# Reading a nanobody interface with an EthD family reductase

The starting design was a 115-residue nanobody, modelled with its CDR2 against a helical face of an EthD family reductase and its CDR3 reaching a neighbouring strand. All structures and binding outcomes here were computed, and none was measured.

Target sequence: MFKVTIFYPVKENDWFDMEYYLQKHVPLSRSVFGKSLKGLAIEEAYNDEKNETYQYLYKVIGHLFFEKVEDFYLNFLPNEELLRKDSENYTNVDPILQICRVIVCDHYE

Starting binder: QLQLVESGGGLVQAGGSMRLSCAASRNIEKLRVGWHRQAPGKQRELVAKIFKDLTVYADSVKGRFTISRDNTKNTVYLQMNSLKVEDTAVYYCAARLITEGPAYWGQGTQVTVSS

Folding the sequences together gives this model.
Amino acid sequence: MFKVTIFYPVKENDWFDMEYYLQKHVPLSRSVFGKSLKGLAIEEAYNDEKNETYQYLYKVIGHLFFEKVEDFYLNFLPNEELLRKDSENYTNVDPILQICRVIVCDHYE
Amino acid sequence: QLQLVESGGGLVQAGGSMRLSCAASRNIEKLRVGWHRQAPGKQRELVAKIFKDLTVYADSVKGRFTISRDNTKNTVYLQMNSLKVEDTAVYYCAARLITEGPAYWGQGTQVTVSS
């Protein structure tokens, strides 16, 4: 199992339209990766207003799960321009991507 | 820092062939490297890109253009066959790390296809 993490860094004068992202861009990404996408998680930074020493590095983090890393490359490479063009509709932040092999992924009830 | 230098452009008759080169200042094995072009008054468009053994082509160039790389020379090539007047543009080499950071761009090389 592999995970591609998409980080949107905090930057001066940044903006991020979460509604567009969830309703338009995430569905576009699902269509790009199709059945090769084994999981999806979208995270928004927690803003702890009561703790002024807390600062976050990323406004939004996306997680895409694949059985094989090749499934990411084969679907991403032909559609990169489409996805990048669409990003202009929800943010001015260039994301950072990291590919990881998943070692442990537990969920407790 | 990554520097990219394009070469091989010039004037060619329609139906002819031309090979563009993109020399990188460092190893390109783990980079996504591509060719883009911009005709006068048009937006820049992807022509071809290569990552590992994977290649992508714009529909307008499939079967006519071939992207390849030589990792020992840190160079990416675009072989352009059966050239058309519509292929006239400035061709730019671009490279990206897998991490989606900003693209590195070359200076561009002019390709002019005369009828």

Numbering runs sequentially along each chain, without an antibody scheme. The binder's F51, L54 and V56 in CDR2, with I98 in CDR3, covered a hydrophobic patch made of target Y73, L74, L77 and P78. Binder K49 lay against target L77, hydrogen-bonded to its backbone and formed salt bridges with target E80 and E81. Binder R32 and R96 sat near the like-charged target R84, which paired with binder E100. At the strand, binder T99 made a main-chain hydrogen bond with target L97.

## 1. F51M

With F51M included, the binder was predicted to track the parent sequence closely. Methionine covered target Y73 and L77 as the ring had, suggesting that a flexible hydrophobic side chain could do the same job. The change was not kept.

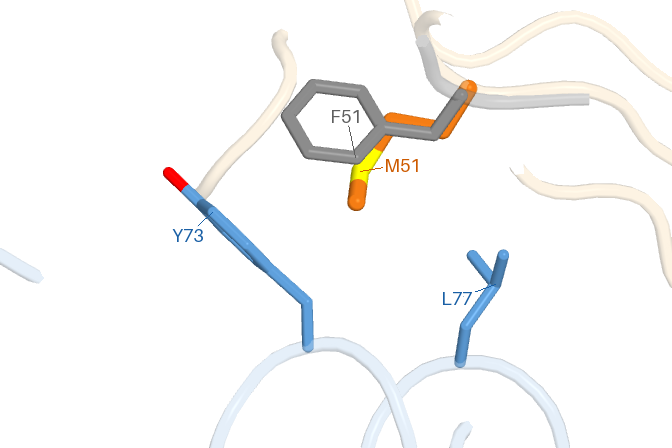
F51M beside target Y73 and L77, with the old side chain gray, the new one orange and target residues blue. Here and below, any dashes link polar atoms that lie close in one sampled model; the description keeps to bonds found in a majority of the models.

## 2. I98T

Against the target, the I98T variant performed worse than the parent sequence in the prediction. Isoleucine had rested on target Y73, whereas the smaller, polar threonine found no lasting partner. New contacts elsewhere, with target P78 and R84, apparently could not compensate, and I98 stayed.

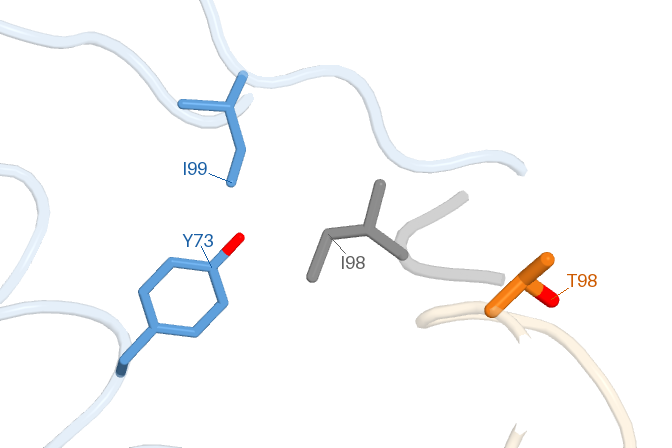
I98T with target Y73 and I99.

## 3. K52H+L54D

For K52H+L54D, predicted binding was far looser, and the complex could not be placed reliably. Binder K52 had only grazed target Y73, but L54 had covered Y73 and L74. A carboxylate on that greasy surface was the likelier problem, though neither change was tested alone. Both were dropped.

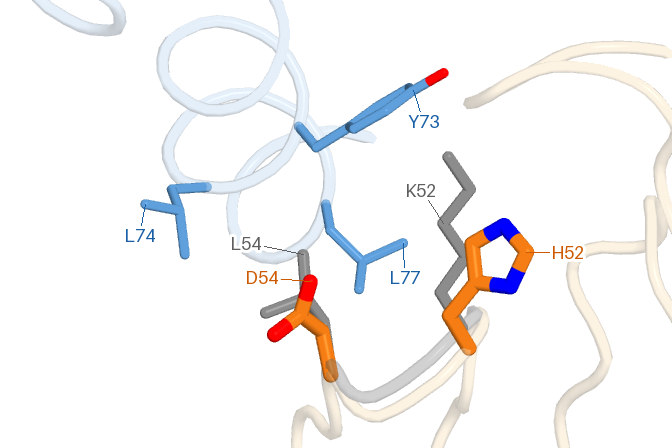
K52H+L54D laid onto the parent pose, near target Y73, L74 and L77.

## 4. R32E

Carrying R32E, the binder was expected to outbind the parent sequence. This CDR1 arginine had paired with target E80 while sitting close to R84. Glutamate removed that repulsion, and binder I98 gained a backbone hydrogen bond to target R84. Yet the new acid faced target E80 and E81, so the contacts explained the gain only partly. R32E was carried forward.

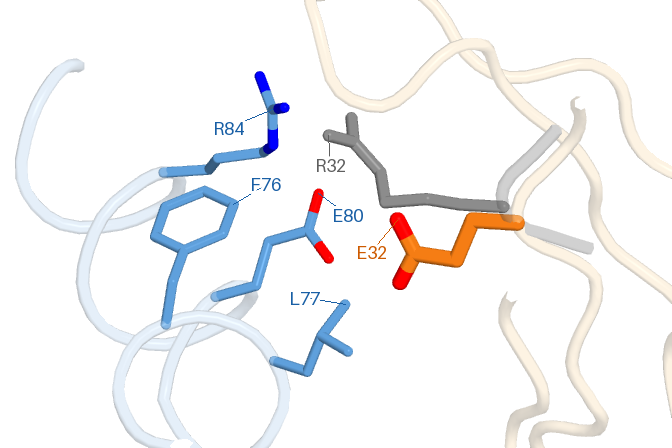
R32E among target F76, L77, E80 and R84.

## 5. K49R+V56E+R96Y

The K49R+V56E+R96Y variant fared far worse than the parent sequence in the model, with no dependable binding mode. The changes replaced the lysine bridging target E80 and E81, put an acid where valine had covered target L77 and P78, and altered a neighbour of target R84. Any could have been responsible, and none was kept.

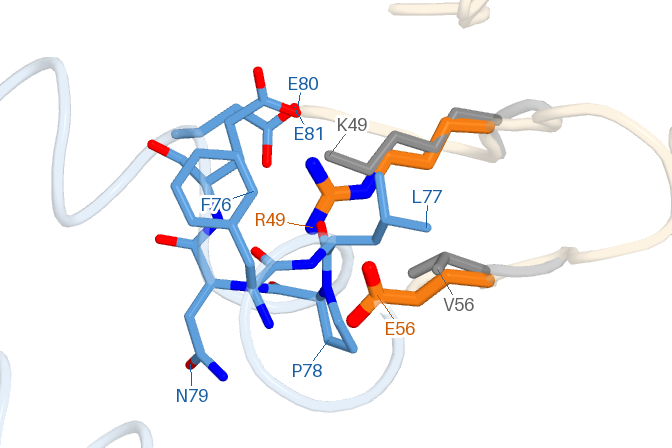
K49R and V56E superposed on the parent pose, along target F76 to E81.

## 6. E32V+R96K

With E32V+R96K, modelled binding was tighter. Binder V32 met target L77, replacing an acid that had sat among acids, while K96 formed a salt bridge with target E80, though still near R84. Both looked like better chemical matches, but their shares could not be separated. Despite lost backbone hydrogen bonds at binder I98 and T99, this became the parent sequence.

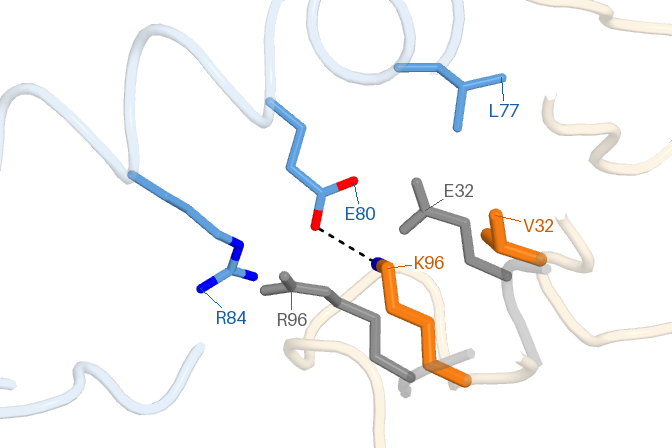
E32V+R96K with target L77, E80 and R84.

## 7. L54V+T99Q

With L54V+T99Q in place, the binder was predicted to underperform the parent sequence by a wide margin. Valine touched target L74 and L77 but missed Y73, and glutamine kept target L97 but lost I99. Binder K49 also let go of target E81. Thinner hydrophobic coverage on both helix and strand probably contributed, and the pair was discarded.

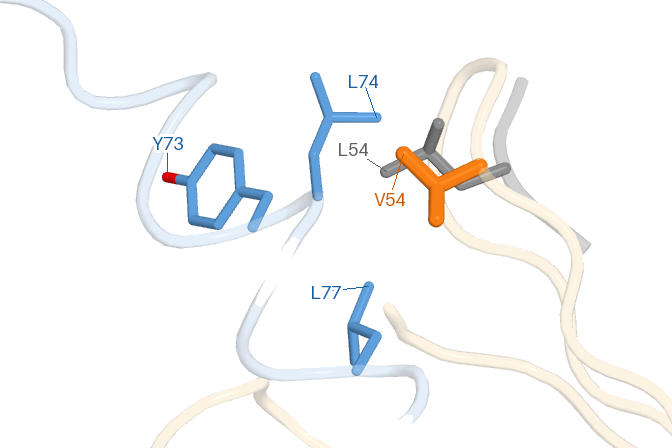
L54V against target Y73, L74 and L77.

## 8. F51R+L54G

The F51R+L54G variant did far worse than the parent sequence in the prediction, and its placement was uncertain. Both original side chains had covered the patch around target Y73. Charging one and removing the other plausibly dismantled that packing, so the parent sequence stood.

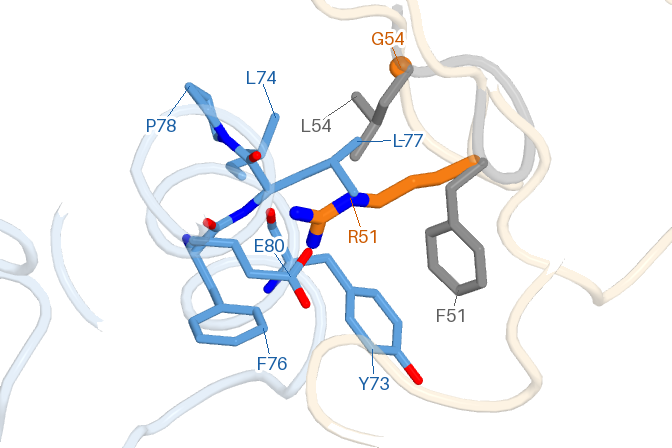
F51R+L54G laid onto the parent pose, around target Y73, L74 and L77.

## 9. K49W+E100G

For K49W+E100G, computed binding was much weaker, with no trustworthy pose. Tryptophan could not reproduce the lysine's salt bridges to target E80 and E81. Glycine may also have loosened CDR3 where E100 had made a backbone hydrogen bond with target R84. Neither change was retained.

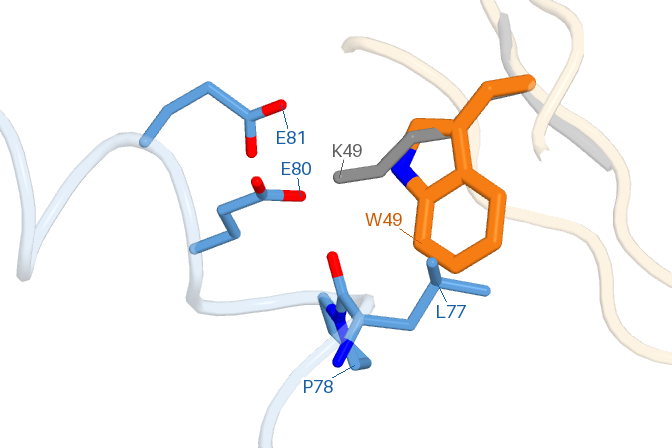
K49W superposed on the parent pose, with target L77, P78, E80 and E81.

## 10. F51Y+T99A

Carrying F51Y+T99A, the binder was expected to fall short of the parent sequence. Tyrosine still covered target Y73 and L77, but binder K52 and L54 slipped off Y73. Alanine reached target L97 and no longer I99. Either loss of packing could have mattered, and the pair was set aside.

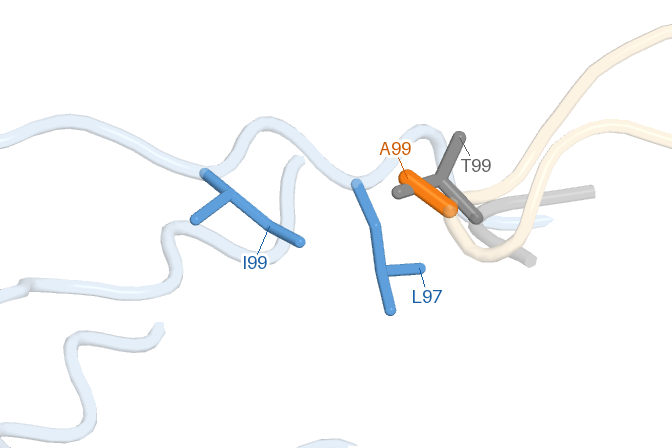
T99A beside target L97 and I99.

## 11. V56L+T99N+E100D

Against the target, the modelled V56L+T99N+E100D variant performed far worse than the parent sequence. Leucine lost target L77, asparagine traded target I99 for a hydrogen bond to the L97 backbone, and aspartate held no stable contact. Binder K49 also lost its packing on target L77 and its bridge to E81. The new bond seemed a poor return, and nothing was kept.

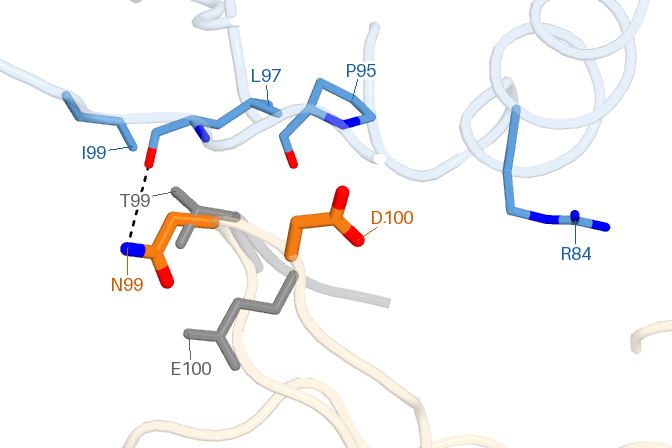
T99N and E100D with target R84, P95, L97 and I99.

## 12. K52R+K96F+G101L

With K52R+K96F+G101L, predicted affinity fell sharply. Binder R52 and L101 only brushed the target, while F96 lay against target E80 without balancing its charge. Binder H36 picked up target E81 as K49 released it, and T99 regained its main-chain bond. The lost salt bridges may have outweighed those gains, and the variant was dropped.

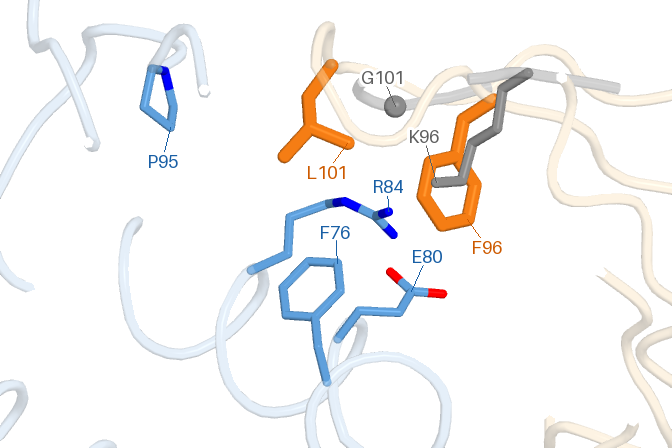
K96F and G101L near target F76, E80, R84 and P95.

## 13. L54V+T99L

With L54V+T99L included, the binder was predicted to trail far behind the parent sequence. Leucine kept target L97 and I99 and added F72, but valine again missed target Y73, and binder K49 again lost target E81. The resemblance to step 7 cast suspicion on the shared L54V, although both variants also gave up T99. The parent sequence remained.

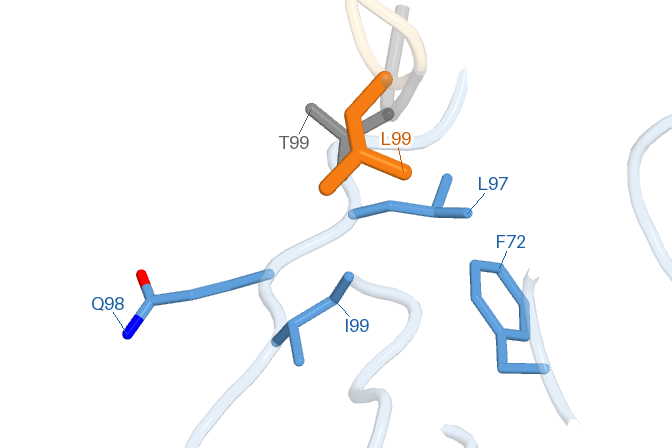
T99L with target F72, L97, Q98 and I99.

## 14. K49Q+I98T

The K49Q+I98T variant came out far worse than the parent sequence in the model and found no convincing pose. I98T had already hurt in an earlier background, and removing the positive charge facing target E80 and E81 probably compounded it. Both changes were rejected.

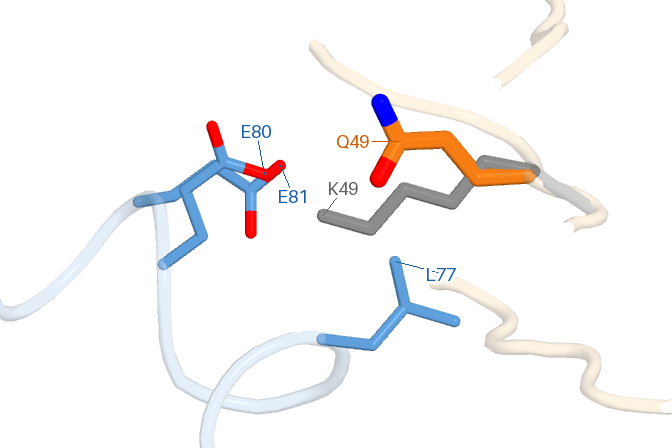
K49Q laid onto the parent pose, beside target L77, E80 and E81.

## 15. V56Y+K96Q+G101S

For V56Y+K96Q+G101S, expected binding was far looser. Tyrosine kept target P78 but lost L77, glutamine reduced the salt bridge with target E80 to a hydrogen bond, and serine scarcely reached the target. The losses echoed steps 11 and 12, suggesting a preference for a compact valine and a charged lysine. None of these changes went forward.

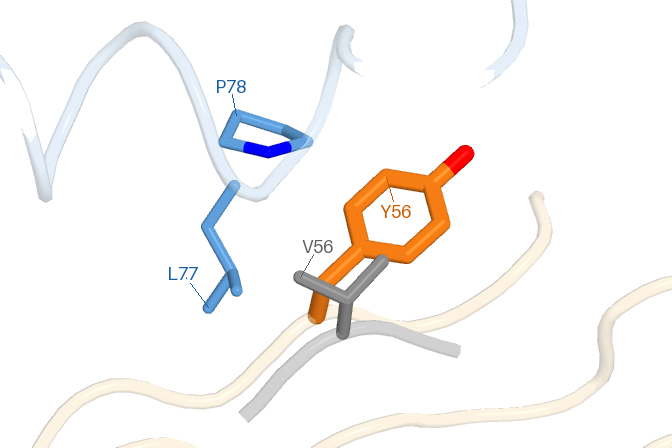
V56Y with target L77 and P78.

## 16. E100R+G101W+P102E

Carrying E100R+G101W+P102E, the binder was predicted to outbind the parent sequence. Where glycine had hardly met target R84, tryptophan spread across R84, D94 and P95 and made a backbone hydrogen bond with R84. Binder R100 leaned on target I96, T99 recovered its main-chain bond to target L97, and E102, like the proline before it, made no persistent contact. Added buried surface was a plausible cause, though no change was isolated. All three were carried forward.

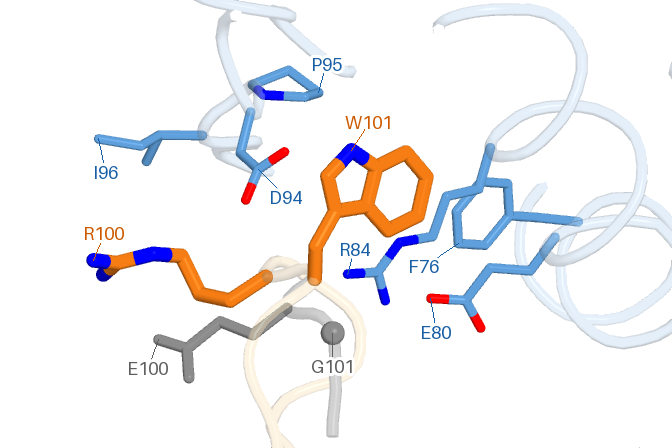
E100R and G101W near target R84, D94, P95 and I96.

## 17. K49H+L54F

Against the target, the K49H+L54F variant performed far worse than the parent sequence in the prediction. Histidine kept the hydrogen bond to the target L77 backbone but lost the salt bridges to E80 and E81, and binder W101 lost its bond to target R84. Phenylalanine retained leucine's partners and added target E70, so the missing charge seemed the likelier cause. The pair was not kept.

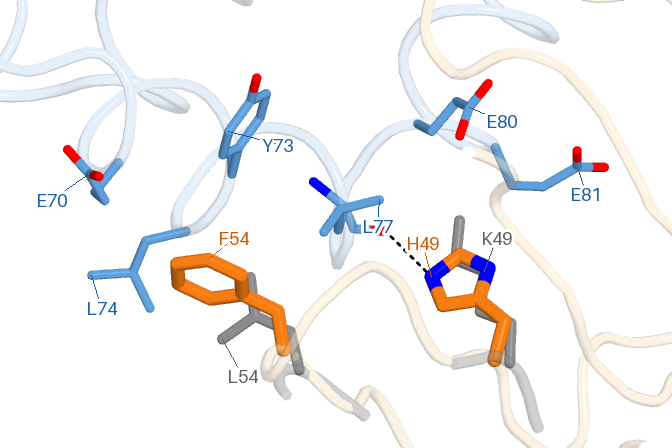
K49H+L54F with target E70, Y73, L74, L77, E80 and E81.

## What the predictions favored

The best design overall came from step 16: QLQLVESGGGLVQAGGSMRLSCAASRNIEKLVVGWHRQAPGKQRELVAKIFKDLTVYADSVKGRFTISRDNTKNTVYLQMNSLKVEDTAVYYCAAKLITRWEAYWGQGTQVTVSS

It differed from the start by R32V+R96K+E100R+G101W+P102E and was predicted to bind far better, with a confidently modelled interface.

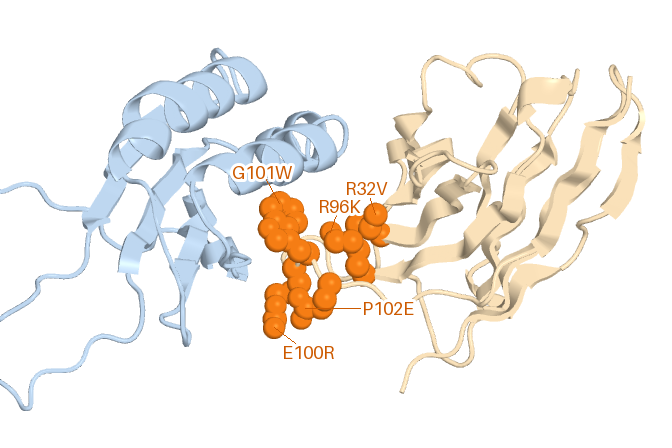
The whole final complex, with the target pale blue, the binder pale orange and side chains that differ from the start as orange spheres.

On the target's helical patch, from Y73 to P78, the predictions favored hydrophobic cover from binder V32, F51, L54, V56 and I98. Methionine was tolerated at 51, whereas threonine at 98 was not. Beside that patch, the target's E80 and E81 were best met by binder lysines at 49 and 96. Positive charge was not welcome everywhere, since replacing binder R32 helped.

Toward the target's strand and loop, the favored CDR3 combined T99, bonding to target L97 and touching I99, with R100 on target I96 and a broad W101 across target R84, D94 and P95.

Most changes came in groups, so these preferences remain largely inferences. With that caution, the predictions argued against replacing binder K49, neutralizing K96, resizing L54 or V56, or putting charged side chains at 51, 54 or 56. They favored a snug hydrophobic centre, lysines at its acidic rim, and a CDR3 lying closely along the neighbouring loop and strand.